Researcher: The target is a bacterial DUF4145 domain-containing protein: MKSETLIYPRSSSRTSISAELIPEQIFKDYTESANVLSISPKASAALSRRCLQNLIQNYAGIKGKSLDDEITQLISTGKLPTYITASIDAIRNIGNFAAHPKKSQQSGEIVEVETGEAEWTLDVLESLFDFYFIQPSIINEKKDALNKKLNDLGKPKMK

The starting design is a 94-residue minibinder: SLERFARDVYNEVRRRFGEAYLEPLEVRRSAYGFIIREMIIRFEHDGLEYALRFLRMEDPKTGPYMVRVYLISEDPAPLVEYFRDEVDRIARQQ

The predicted pose of the binder on its target:
């Protein structure tokens, strides 16, 4: 039986993500998506869609009529780094199709989620985790360390 | 470009493993409207068939995304680290 192994880009990020910094429900969907990717890219994309929607609603504070609407609102805030903005628009289309299979207009066959599309969706989720959960935690740790020094010197905390 | 990247890797495969075949560029649209460019390198090593699959997706509105390369085989383990090293080296030359 032939397997398909990603060799470029080097993907070490999926094994280094710290569960402690990411909300449990969000990390569970991400983990299940990553685990099922090689078996069913369609199932992986659906789990990633649910993960993304939960993140947007509960941690970006955006609730809309649909995931499409929520992504549009999120992009329009201007708060995301440009590389995330460019990628997140793509994954809403992938997620929508995973929940509702589409047929090719040319052949009439059901169009499948490709492995690369599902993997790219996971990459975007990882970038969002870094932005919403990991980097804020790192920044707060640095602030706490500096505030300890300021307090030891009898100085006010940083604003 | 995908074509230049795949050709440079194809040259390395020929140098290291001998006979190899580089399939022509295939361009198609995904169900989601992305343009997908694909090239495949096929070769044999130690009695096994191997393929390297190069994929690049492009959103017509926002441009191309990073190329992804996959090693396809019944037993990829002996060649995974070799190709990760060599494909990364060649990609940096693009």

How does it sit on the target?

Modeller: All structures here are computed rather than measured, as is every verdict on whether a swap strengthens, weakens or preserves binding. The binder's fourth strand pairs with a target strand, with backbone hydrogen bonds from binder V69, L71 and S73 to target I7, Y8, T5 and S3. The binder's second helix covers target T5, I7 and Y8. Binder Y32, F34 and M57 meet a second patch around target I94, E117 and W120. Salt bridges include binder R28 to target E114, and binder R68 to target E119 and D123.

Researcher: Call the best design so far the parent. What does F34->L + Y70->F + L71->P do to it?

Modeller: This variant ranks lower, and no reliable pose emerges. Proline lacks the backbone NH used in strand pairing, so it may disrupt the link to target T5. But phenylalanine also lacks the hydroxyl that bonds to target E119, and leucine offers less surface to target W120, so the cause is unresolved.

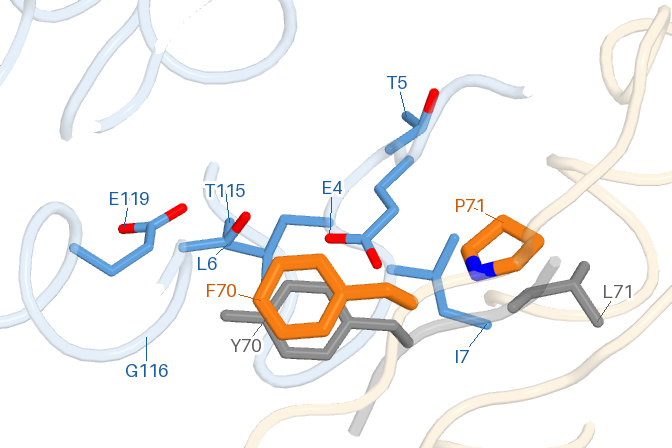
Y70->F and L71->P near target T5 and E119, with old side chains gray, new ones orange and target residues blue. Only one of the repeated predictions is pictured each time, with dashes for its possible hydrogen bonds; the text goes by what most predictions agree on, which may be fewer bonds.

Researcher: What about F5->V + V87->F?

Modeller: Predicted binding is about unchanged. On the binder's first helix, valine gives up the contact with target Y8, while on the second, the new ring reaches both target I7 and Y8. Loss and gain may cancel, and the parent stays.

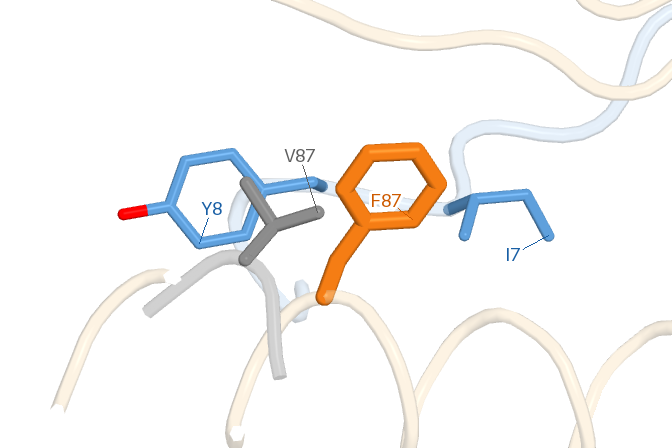
V87->F beside target I7 and Y8.

Researcher: And Y32->H + M66->F?

Modeller: The pair is predicted to improve binding and becomes the parent. In the binder's loop, histidine loses tyrosine's contact with target F97 but keeps I94 and V113, reaches V111 and adds a hydrogen bond to E117. On the fourth strand, position 66 trades target P9 for G116 and W120. A hydrogen-bond donor beside a carboxylate and a ring beside tryptophan both make sense, though this variant cannot divide the credit.

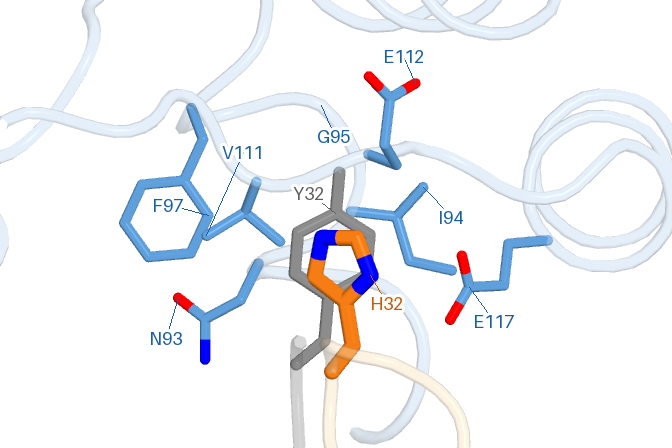
Y32->H among target I94, F97, V111 and E117.

Researcher: How does L71->Y fare?

Modeller: It ranks level with the parent and is not kept. Tyrosine preserves both the backbone bond to target T5 and the contact with target I7, so the larger side chain seems to add little.

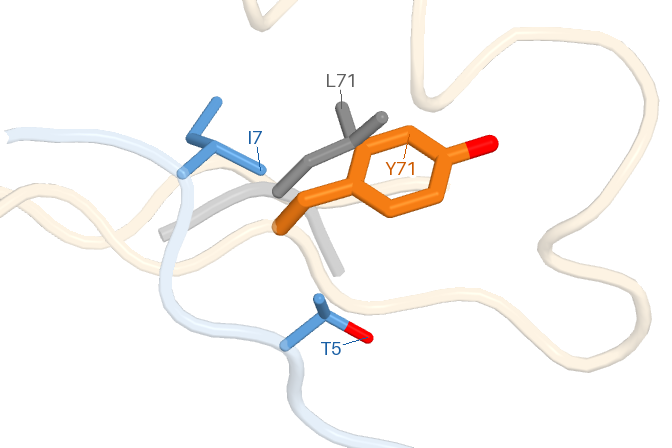
L71->Y beside target T5 and I7.

Researcher: What of its neighbours, with Y70->V + I72->R?

Modeller: Those swaps are expected to hurt. Valine still touches target E4, but loses T5, L6 and the hydrogen bond to E119. Arginine meets target K2 and E4 just as isoleucine does, which makes the missing tyrosine the likelier cause, although a positive charge near that lysine could contribute.

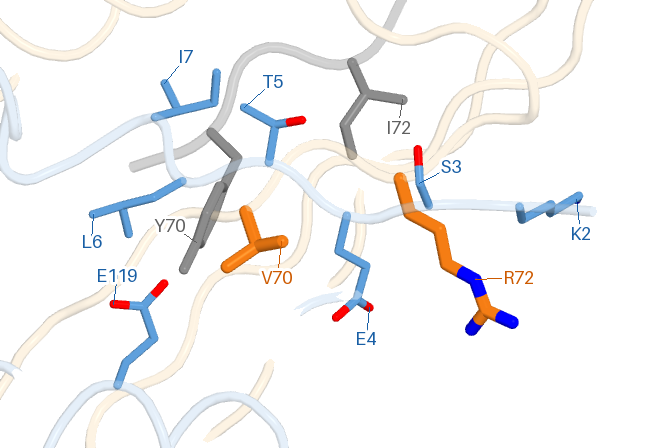
Y70->V and I72->R with target K2, E4, T5, L6 and E119.

Researcher: What happens with H32->F?

Modeller: The calculation disfavors it. Phenylalanine stays against target I94 and E117 but loses V111 and V113, and the hydrogen bond to E117 now comes from the binder's backbone. Histidine's smaller, polar ring apparently suits this partly charged site better.

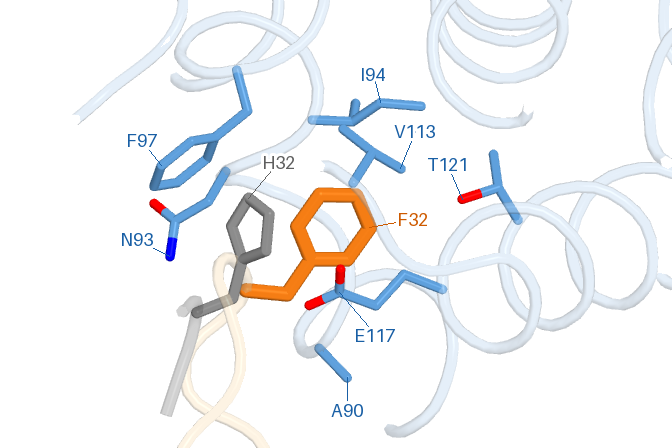
H32->F near target I94, V113 and E117.

Researcher: And A31->N + F34->A + S73->D?

Modeller: This combination ranks lower. Alanine at 34, on the second strand, only grazes target W120, where phenylalanine spans target A90, I94, E117 and W120. Binder H32 also loses target I94 and V113. The new asparagine touches target V111 and the aspartate keeps the backbone bond to target S3, so the uncovered hydrophobic patch is the most plausible explanation.

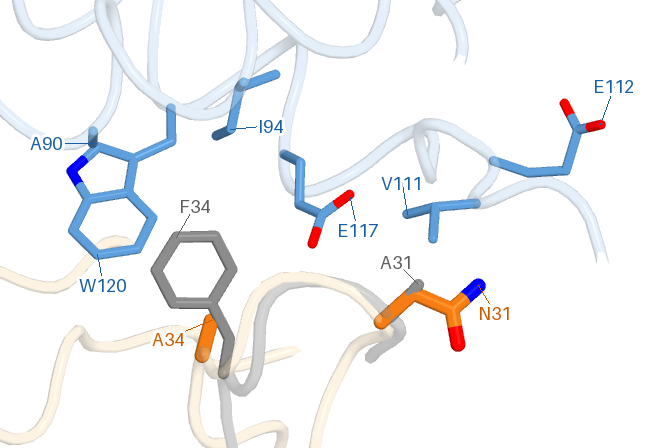
F34->A and A31->N with target A90, I94, V111 and W120.

Researcher: How about Y65->I + V69->F?

Modeller: It is predicted to impair binding. Position 69 keeps its strand pairing, but isoleucine at 65 reaches target T82, Y83 and A86, and the binder settles differently. Binder R28 and S30 lose their links to target E114 and E117. The new contacts seem a poor exchange, and either swap could drive the movement.

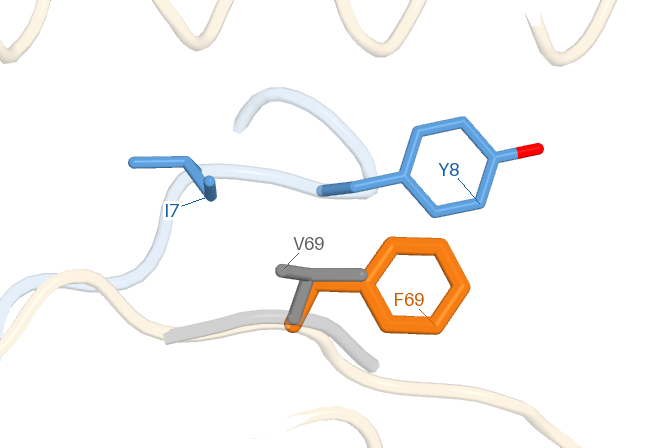
V69->F beside target I7 and Y8, with the old binder overlaid on the new pose.

Researcher: What comes of M57->H + S73->L?

Modeller: It is strongly disfavored, and the binder cannot be placed with confidence. In the parent, M57 on the third strand lies against target G116, E117 and W120, where histidine may be too polar. Without a pose, that remains a guess, and leucine near target S3 could also matter.

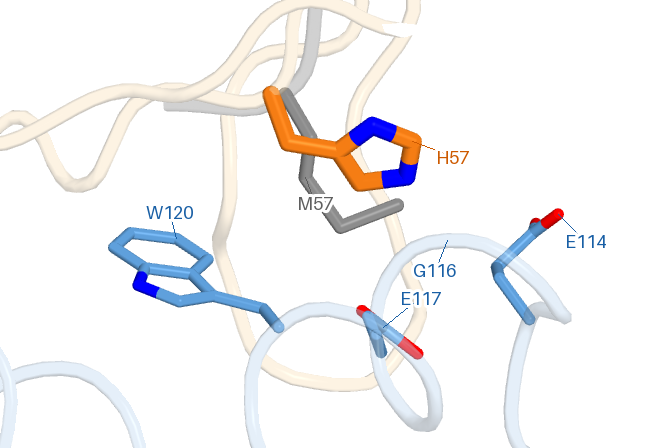
M57->H with target G116, E117 and W120.

Researcher: And I72->F alone?

Modeller: The calculation has no real preference, so the parent stands. The ring touches target S3 and E4 instead of K2 and E4, suggesting that this position tolerates a different hydrophobic shape without profiting from it.

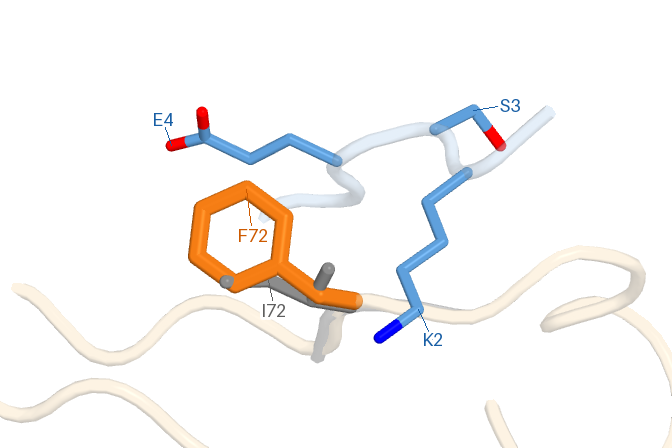
I72->F beside target K2, S3 and E4.

Researcher: What does P64->A do?

Modeller: It is expected to help, and is carried forward. Alanine keeps target A86 and W120 but drops A90, while binder I36 gains target E114. Those contacts hardly explain the gain; perhaps removing proline lets the fourth strand adopt a more comfortable shape.

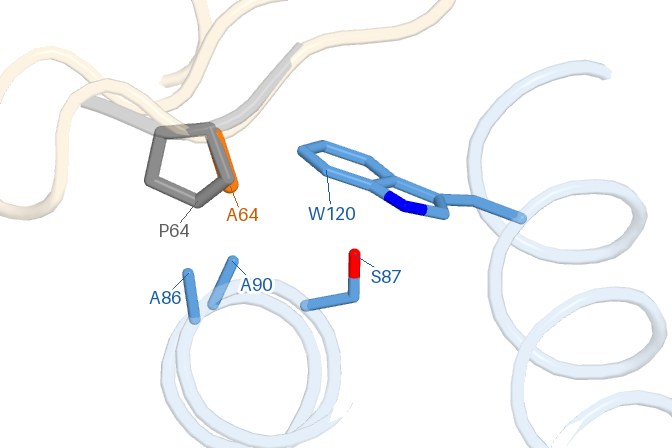
P64->A near target A86, A90 and W120.

Researcher: How does D59->P + Y70->S + E81->G compare?

Modeller: It ranks far lower. Serine hydrogen-bonds to target E4 but gives up T5, L6 and E119. Glycine removes a salt bridge to target R10, and position 59 switches from target A90 to W120. Glycine in a helix and proline in a strand may also destabilize the binder, so all three swaps are suspects.

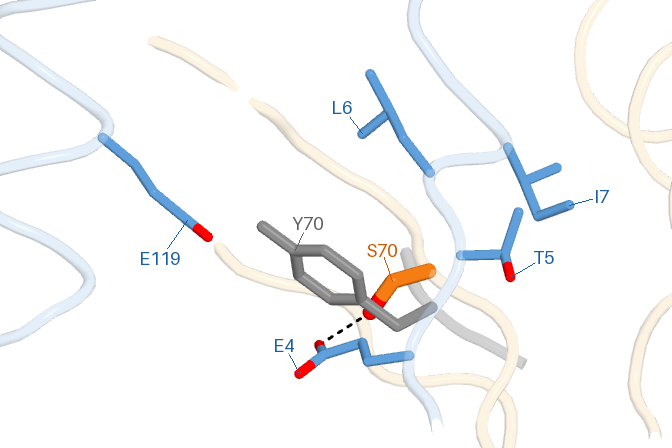
Y70->S with target E4, T5, L6 and E119.

Researcher: On the second helix, what about R84->L + D88->F?

Modeller: Expected binding stays about the same, and neither is kept. Leucine retains target I7 without arginine's hydrogen bond to the backbone of target L6, and phenylalanine finds no lasting partner. That hydrogen bond looks dispensable.

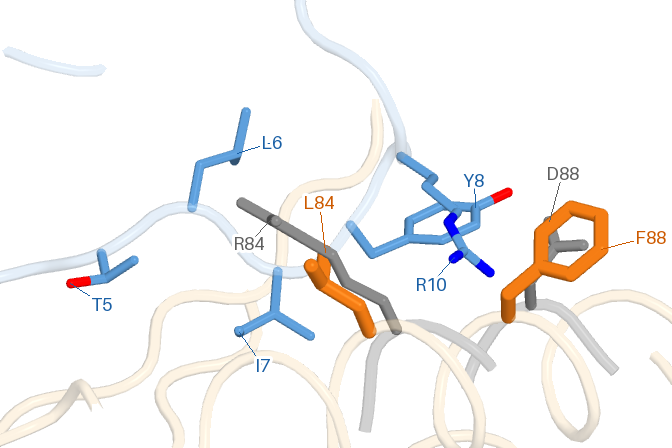
R84->L and D88->F near target L6, I7 and Y8.

Researcher: And S30->M + E74->M?

Modeller: These are expected to hurt badly. Methionine at 30 touches target E112 and V113 but cannot replace serine's hydrogen bond to target E117. Binder R28 loses its salt bridge, and binder H32 loses target N93. Position 74 keeps target K2 and adds M1, so the trouble probably lies around position 30.

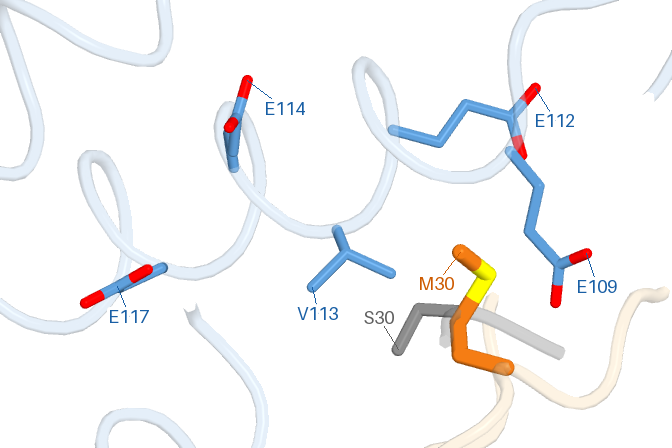
S30->M with target E112, V113, E114 and E117.

Researcher: What is the effect of R28->P?

Modeller: It is predicted to impair binding severely. The salt bridge to target E114 disappears, along with the hydrogen bonds from binder S30 to target E117 and from binder H32 to target N93. Proline may distort the first strand and the following loop, so the cost need not come from charge alone.

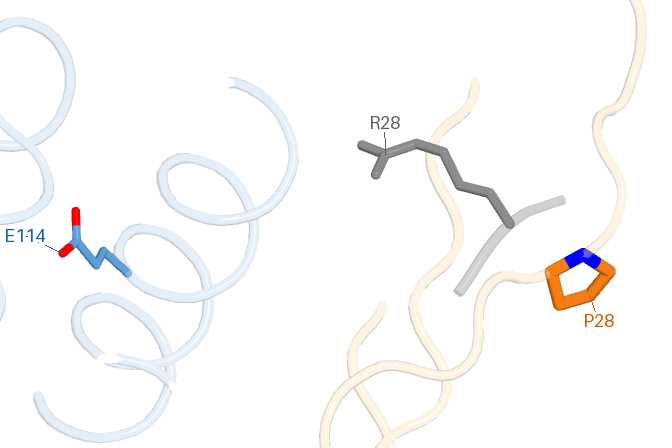
R28->P opposite target E114.

Researcher: How about L55->R + M57->F + Y65->V?

Modeller: The calculation strongly favors this variant, making it the parent. Phenylalanine at 57 meets the same target G116, E117 and W120 as methionine, arginine at 55 has no consistent target partner, and valine at 65 only brushes target W120. Nearby, binder F66 exchanges target G116 for E119 and D123, and binder R68 is no longer close to the like-charged target R14. A snugger aromatic fit and less repulsion are plausible reasons, but no single swap can claim the gain.

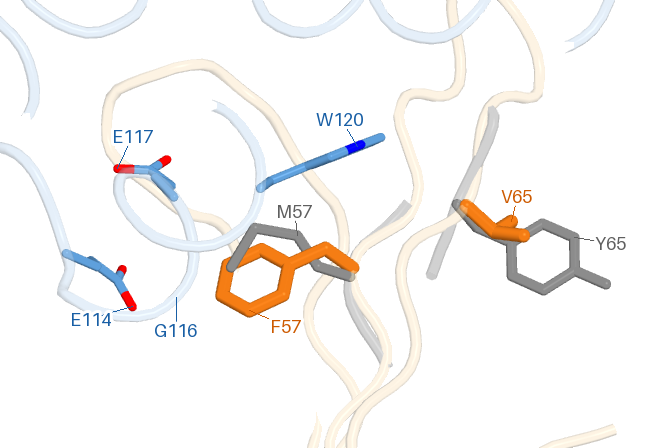
M57->F and Y65->V with target G116, E117 and W120.

Researcher: What happens with F66->A?

Modeller: That ranks far below the parent. Alanine still touches target W120 but cannot reach E119 or D123. Binder R68 gains a salt bridge to target E119, evidently too little to compensate. The ring's broad coverage of this target helix appears important.

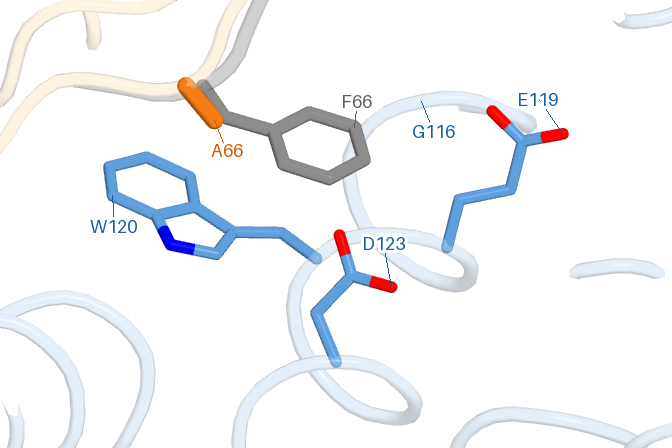
F66->A beside target E119, W120 and D123.

Researcher: And R68->F?

Modeller: It is heavily disfavored. Phenylalanine keeps target L6 and P9 and adds E32, but forfeits the salt bridge to target D123. The binder moves, and its R28 and S30 lose their acidic partners. Arginine's charge probably helps hold the whole pose in place.

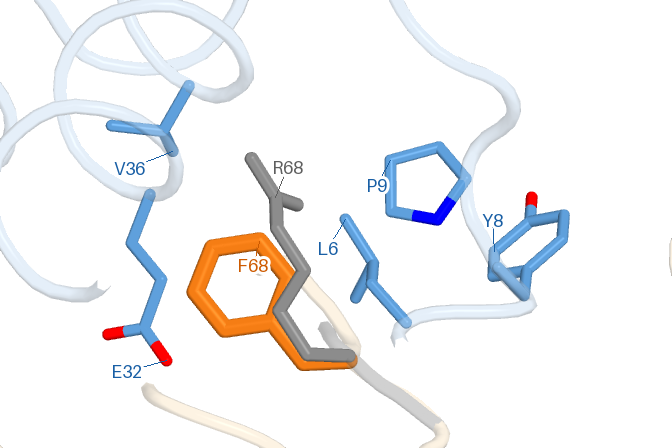
R68->F near target L6, P9 and E32, with the old binder overlaid on the new pose.

Researcher: Which design comes out best overall?

Modeller: The one carrying Y32->H + L55->R + M57->F + P64->A + Y65->V + M66->F. It ranks far above the start, with a confidently predicted interface: SLERFARDVYNEVRRRFGEAYLEPLEVRRSAHGFIIREMIIRFEHDGLEYALRFRRFEDPKTGAVFVRVYLISEDPAPLVEYFRDEVDRIARQQ

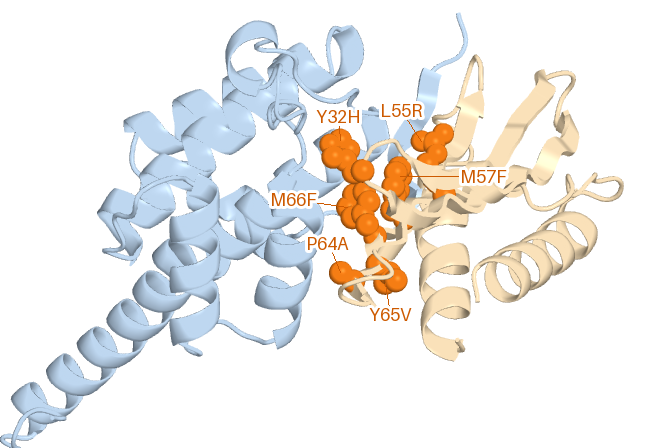
The final complex, with the target pale blue, the binder pale orange and side chains that differ from the start as orange spheres.

Researcher: So what does this target want from a binder?

Modeller: The predictions favor an intact strand pairing from binder positions 69, 71 and 73, with hydrophobic cover over target I7 and Y8. Positions 71 and 72 accept aromatic rings without clear benefit. Tyrosine seems preferred at 70, where it lies along the target strand and bonds to target E119, though its replacements all come with other swaps.

Around target W120, they favor phenylalanines at binder 34, 57 and 66, and alanine over proline at 64. Single swaps support 64 and 66, while 34 and 57 rest on combinations. The target's acidic residues call for polar partners from the binder: R28 for E114, S30 and H32 for E117, and R68 for D123.

The predictions argue against replacing those polar groups with hydrophobic ones, trimming the rings at 34, 66 or 70, or introducing proline into the binder's strands.